# A minibinder against a putative homing endonuclease

The starting design is a 66-residue minibinder that lays a helix and a short strand against a putative homing endonuclease from a viral metagenome. All structures and outcomes here are computed predictions, untested by experiment.

Target sequence: MQRLNWVGQSWLRTKYDRNEIRVFTDYCEMDLYDRYGDVRATTFFDVTDIDKVRGIKWSVGADGCPVGVLKGKHTFLYRYLMDAPTALQVDHINGNVLDNRRGNLRLATHAQQRHNVSVVASNTGVKGVSYNRRDKSYIATVWCDHIRHSKVFSSLSEAEYWVRSKREELHGEFTNHGSIS

Starting binder: MSAREQAEELLRQLEKYAEENGEDEEPSSELKIKAYQFAASNGIDGIKIPLTAKELIAEFKELLAQ

Here is the predicted structure of the unmutated complex.
Amino acid sequence: MQRLNWVGQSWLRTKYDRNEIRVFTDYCEMDLYDRYGDVRATTFFDVTDIDKVRGIKWSVGADGCPVGVLKGKHTFLYRYLMDAPTALQVDHINGNVLDNRRGNLRLATHAQQRHNVSVVASNTGVKGVSYNRRDKSYIATVWCDHIRHSKVFSSLSEAEYWVRSKREELHGEFTNHGSIS
Amino acid sequence: MSAREQAEELLRQLEKYAEENGEDEEPSSELKIKAYQFAASNGIDGIKIPLTAKELIAEFKELLAQ
Repeated sequence: MQRLNWVGQSWLRTKYDRNEIRVFTDYCEMDLYDRYGDVRATTFFDVTDIDKVRGIKWSVGADGCPVGVLKGKHTFLYRYLMDAPTALQVDHINGNVLDNRRGNLRLATHAQQRHNVSVVASNTGVKGVSYNRRDKSYIATVWCDHIRHSKVFSSLSEAEYWVRSKREELHGEFTNHGSIS
Repeated sequence: MSAREQAEELLRQLEKYAEENGEDEEPSSELKIKAYQFAASNGIDGIKIPLTAKELIAEFKELLAQ
């Protein structure tokens, strides 16, 4: 049974409907849909990648990243475009996961990715607390026994208090609360 | 080669493709990408794809009529 949607469309899109692609001078746009068929984001890619991109149906993932299915498994658009090996991550040079033009993509090791995020986001001066400029929020993170404990805050002081308290909760008597210097 | 000459050459290739393969088919990958890139560079931004050979021929004829 086909459903109709009154926002200028004759029916709701499904996971089987093809993505709309528009060609511009130096790039393409592709619309990404949520589970209701509404456009939730638009991603960009190179014109020369048209056939590669069109081989899969793409949607928006929970974190805003373009996601498709390849051979029964979920994959990210940027990993698919780069043919990224399992050992490597894809880094978006400008930080925009919807900008999938090849000039904005690079392969990186997990160590390089952690270093780059720490350097860029770690302008707070507090160990385990980074500032995300896009979301205008502080992310507090503590690792214990290979388990990541994290929480998001609107202020640095709250994030710092949580991190220090969480370290003492998880590690006991002496903890390294750190400093930049 | 001028932009007009390039458009005329692409139009000839599109017309030949349509004759040989059918006008209701999307052109071969190389030909359609060249056509899309040329059209976008010459003032037809935001073309929704895919386009059949027939539809691309119409776009190029309109472009050349300017």

Binder residues G46, I47 and I49 form backbone hydrogen bonds with target strand residues V23 and I21. The binder's second helix packs against target V23, F24, T25 and V47, while binder E26, K32 and K48 form salt bridges with target R54, D51 and E20, respectively.

All mutations are in the binder. Each trial modifies the reference, meaning the best design so far, and is compared with it.

## The strand and the second helix

Trial 1. Do S28P and I47L affect how the binder holds the target?

Prediction: They seem to, and binding improves. L47 keeps the backbone hydrogen bond to target V23, loop position 28 makes no steady contact either way, and binder E26 moves near the like-charged target D51. These contacts do not explain the gain. Both mutations enter the reference.

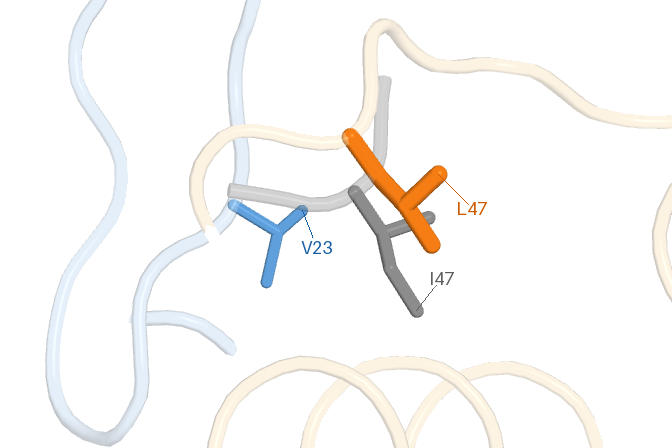
I47L beside target V23, with the old side chain gray, the new one orange and the target blue. Dashes in these pictures mark polar contacts in a single prediction; the text counts only contacts that most of the models share.

Trial 2. Do I33W and Q37V make this a better binder?

Prediction: No, a far worse one. In the reference, helix residues I33 and Q37 pack against target T48 and V47, respectively, but the variant has no reliable binding pose. Tryptophan may be too bulky here, or valine too short.

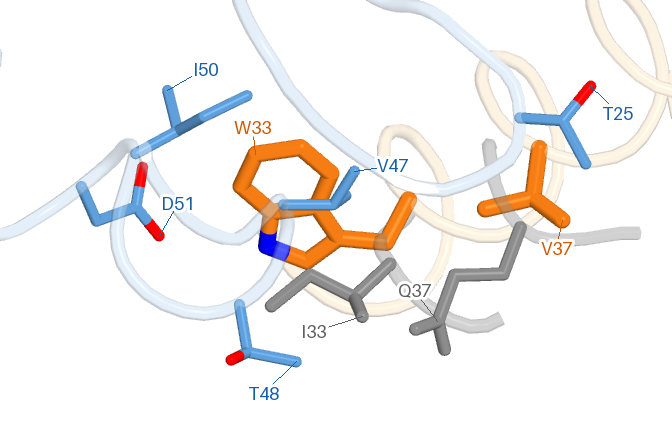
I33W and Q37V with target T25, V47, T48, I50 and D51.

Trial 3. Is the version with I33L and S41I a better binder than the reference?

Prediction: No, it is much poorer. Position 33 shifts its packing from target T48 to V47, while helix position 41 only grazes target T25 as either residue. Leucine matches isoleucine in size, so shape may matter, though S41I could also be responsible.

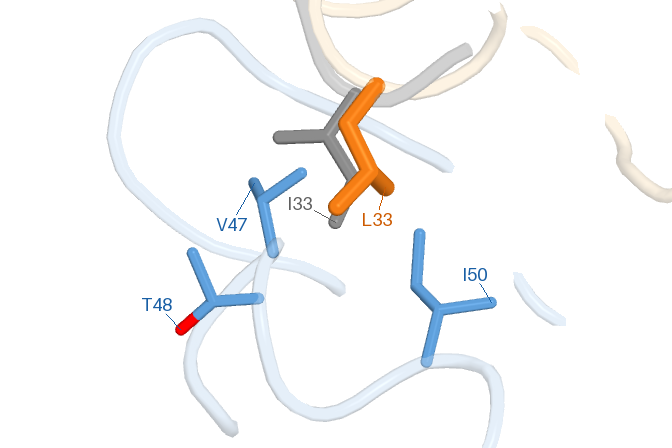
I33L with target V47, T48 and I50.

Trial 4. What happens to binding with I33V and Q37N?

Prediction: It gets much weaker. V33 still meets target T48, and N37 still meets target V47. Each side chain is one carbon shorter, so the same contacts may be less snug.

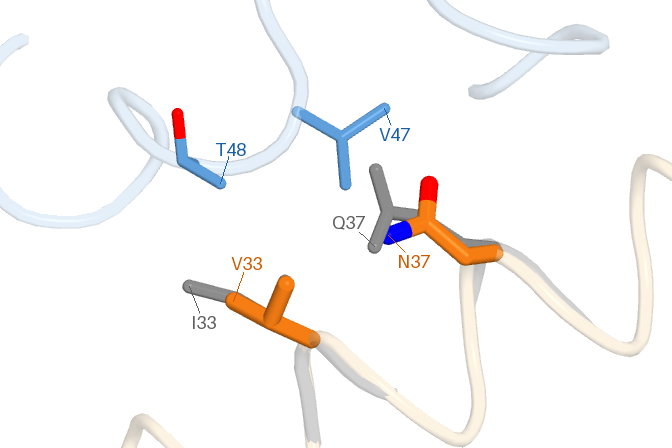
I33V and Q37N near target V47 and T48, with the old binder overlaid on the new pose.

## The strand and its flanking loops

Trial 5. What do G46K and L47I do to the strength of the complex?

Prediction: They weaken it greatly. Both strand positions keep their backbone hydrogen bonds to target V23, and K46 adds packing on target F24, but the pose shifts. Making room for a side chain where glycine had none may displace the binder, although the return to I47 could contribute.

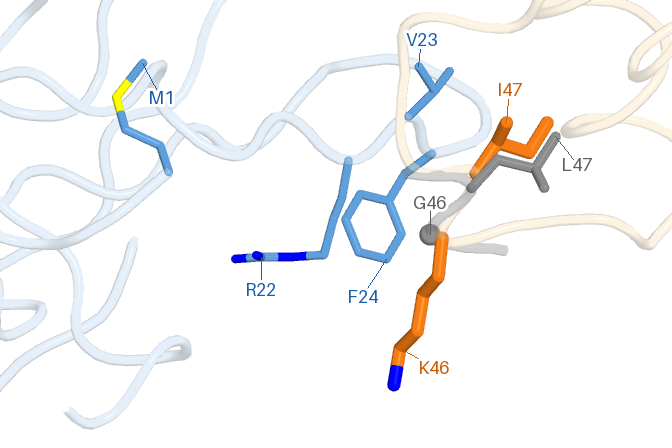
G46K and L47I with target R22, V23 and F24.

Trial 6. Do D45L and L47A affect binding?

Prediction: They appear to, and it weakens sharply. Loop residue D45 packs on target F24 in the reference, and L47 pairs with target V23, but no dependable pose emerges for the variant. Alanine can make the same backbone bond, so lost side-chain support or an altered loop is a likelier cause.

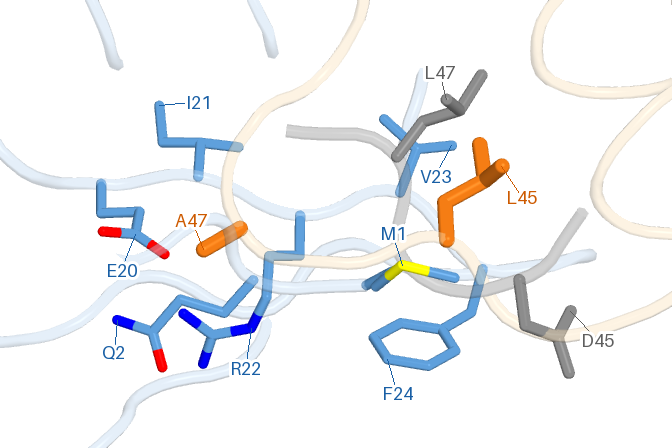
D45L and L47A near target E20 to F24, with the variant overlaid on the earlier design's pose.

Trial 7. Do L47I and I49Y make a better binder?

Prediction: No, a much worse one, whose placement on the target is uncertain. In the reference, L47 bonds to target V23, while I49, just past the strand, bonds to the backbone of target I21 and packs among target I21, V23 and I50. Tyrosine's large, polar-tipped ring may fit this hydrophobic patch poorly.

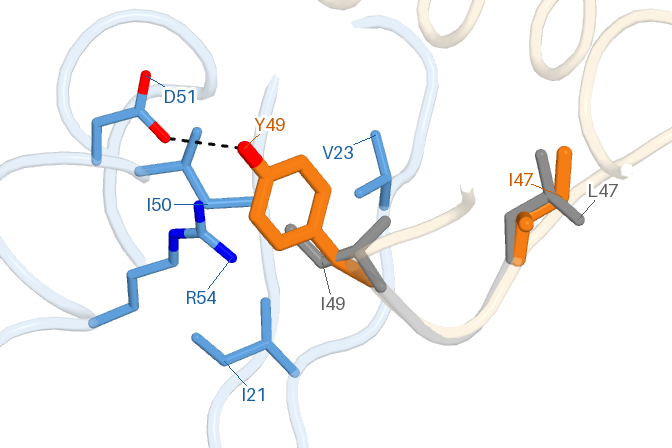
L47I and I49Y with target I21, V23, I50, D51 and R54.

## The charged contacts

Trial 8. Does the version with E26Y and S29H bind better than the reference?

Prediction: No, it is the poorer binder. Loop residue Y26 makes no steady contact, giving up the salt bridge to target R54 along with the like-charge approach to target D51. Helix residue H29 keeps serine's hydrogen bond to D51. Binder I33 and A40 gain packing on target I50 and V23, respectively, which apparently does not compensate.

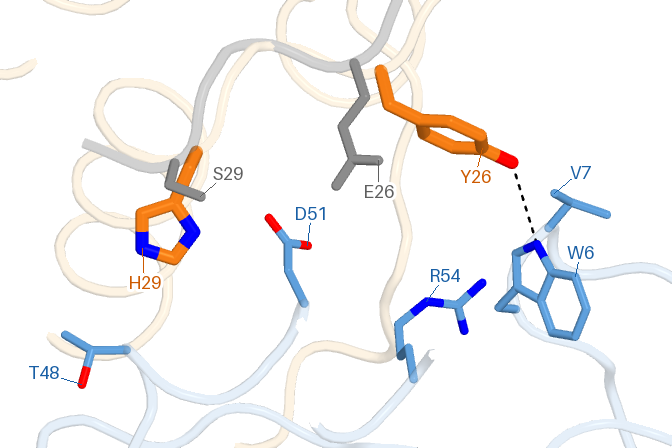
E26Y and S29H with target T48, D51 and R54.

Trial 9. What happens to binding with K32E and L47I?

Prediction: It becomes far weaker. Helix residue K32 bridges to target D51 while lying near target R54, and E32 reverses this, pairing with R54 and facing D51's like charge. I47 keeps its backbone bond, but the pose shifts, separating binder Y36 from target I50 and binder P50 from R54. The two salt bridges may not be interchangeable, though L47I clouds the comparison.

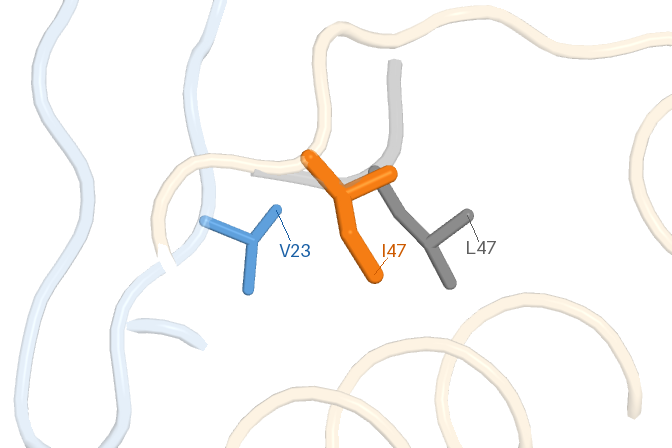
L47I beside target V23.

Trial 10. What do K48E and I49Y do to the strength of the complex?

Prediction: They weaken it severely, leaving no trustworthy pose. Strand residue K48 packs and forms a salt bridge with target E20, which glutamate would be expected to repel. Tyrosine may also crowd the hydrophobic patch that I49 occupies.

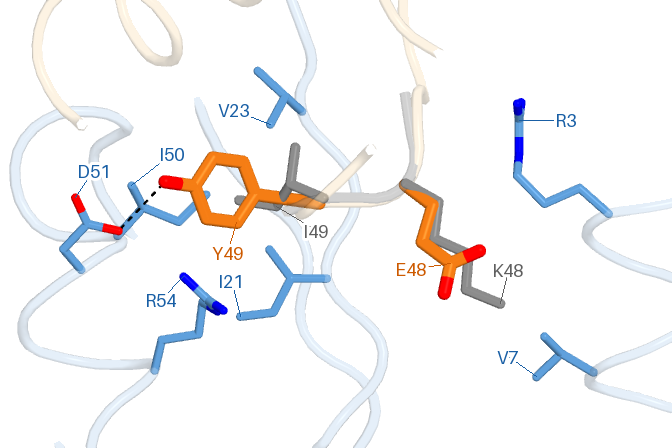
K48E and I49Y with target I21, V23, I50, D51 and R54.

## The helix face and the loop after it

Trial 11. Do Y36A and D45Y affect binding?

Prediction: They seem to, and it weakens greatly, with no convincing pose. Helix residue Y36 covers target V23 and I50, a span alanine cannot reach. A tyrosine replacing D45 beside target F24 evidently does not make up for this, and may add to the loss.

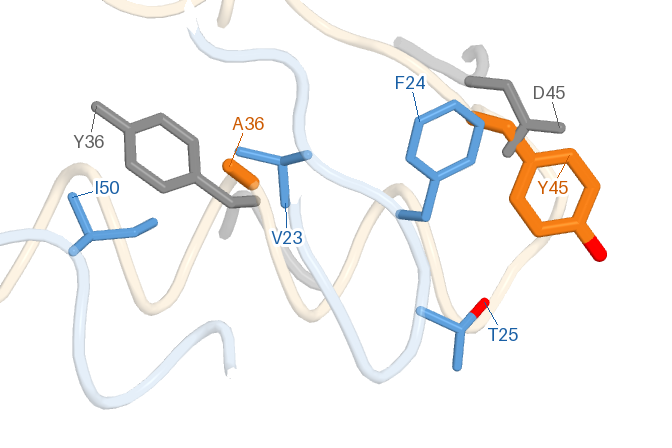
Y36A and D45Y with target V23, F24, T25 and I50.

Trial 12. Do L10I and D45P make a better binder?

Prediction: Yes, they do. Position 10, in the first helix, has no steady target contact before or after, and P45 packs on target F24 as aspartate did. Binder Q37 gains a hydrogen bond to the backbone of target T25, S41 also bonds to T25, and A40 gains packing on target V23. Proline may stiffen the loop and help seat the helix, but its effect is not isolated. Both mutations join the reference.

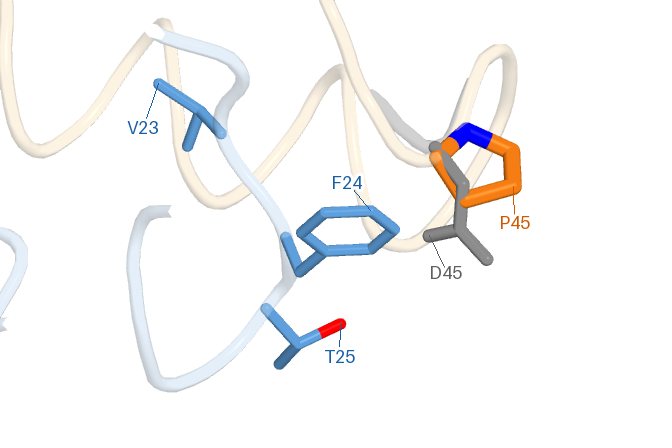
D45P with target V23, F24 and T25.

Trial 13. Is the version with I44Y and I49W a better binder than the reference?

Prediction: No, it is far poorer. Loop position 44 loses its faint contact with target V23. W49 keeps isoleucine's contacts with target I21 and V23 and also reaches target I50 and R54, but binder E26 and K32 lose their salt bridges. The large ring may disturb that charged cluster.

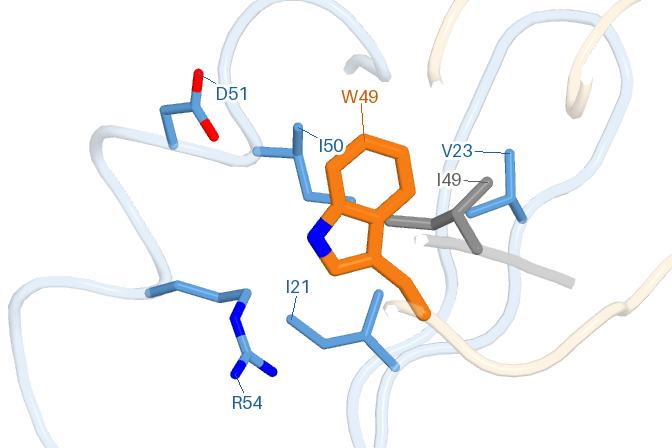
I49W with target I21, V23, I50, D51 and R54.

Trial 14. What happens to binding with Q37F and P45A?

Prediction: It gets much weaker, and the pose becomes uncertain. Q37 packs on target V47 and hydrogen-bonds to the backbone of target T25, a bond phenylalanine's side chain cannot make. Replacing P45, which rests on target F24, may also loosen the loop.

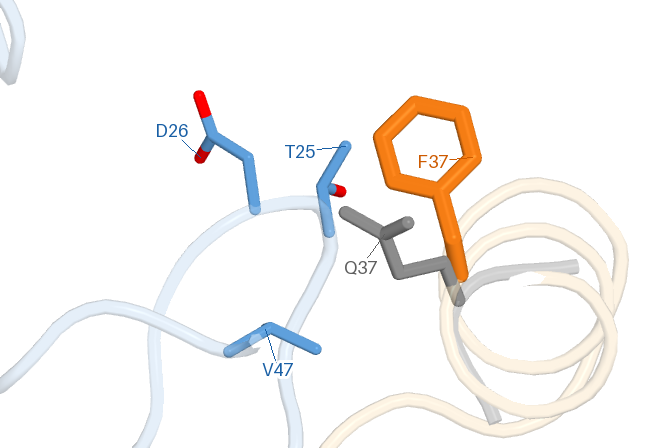
Q37F with target T25, D26 and V47.

Trial 15. What do A39L and I44H do to the strength of the complex?

Prediction: They strengthen it. Helix position 39 has no steady target contact as either residue, and H44 only brushes target V23, as isoleucine did. The contacts offer no explanation, so the benefit may lie within the binder's own fold. Both mutations are kept.

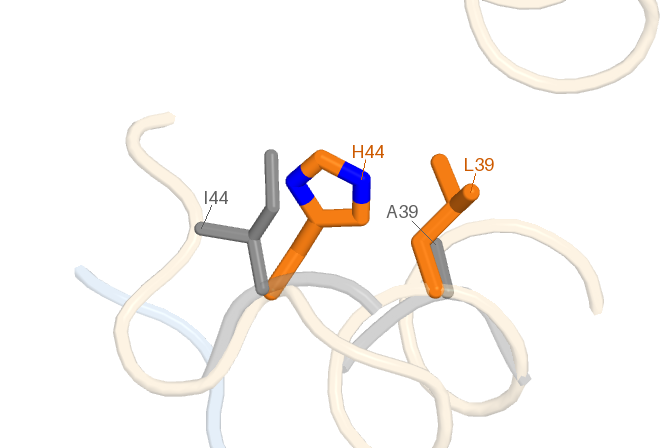
A39L and I44H, with no target residue close enough to be drawn.

## The interface as a whole

The best design comes from trial 15 and carries L10I, S28P, A39L, I44H, D45P and I47L. It is predicted to bind far better than the starting design, with a confidently modelled interface.

Final binder: MSAREQAEEILRQLEKYAEENGEDEEPPSELKIKAYQFLASNGHPGLKIPLTAKELIAEFKELLAQ

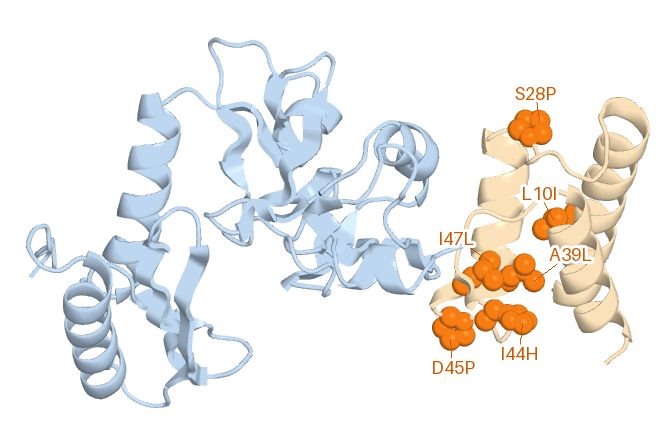
The whole final complex, with the target pale blue, the binder pale orange and side chains that differ from the start as orange spheres.

Because every trial pairs two mutations, preferences at single positions remain inferences. The predictions favor a binder that pairs its backbone with target I21 and V23, using glycine at 46, leucine at 47 and a compact hydrophobic isoleucine at 49, with proline at 45 against target F24. On the helix, they favor I33 against target V47 and T48, the broad ring of Y36 over target V23 and I50, a small A40, and polar Q37 and S41 bonding to target T25. Around these, binder E26, K32 and K48 complement target R54, D51 and E20, while binder S29 bonds to D51.

The predictions argue against aromatic rings at 49, a long side chain at 46, charge reversals at 32 or 48, and replacing E26, I33, Y36 or Q37. The favored changes leave these side chains intact and fall at the edges of the interface or away from it.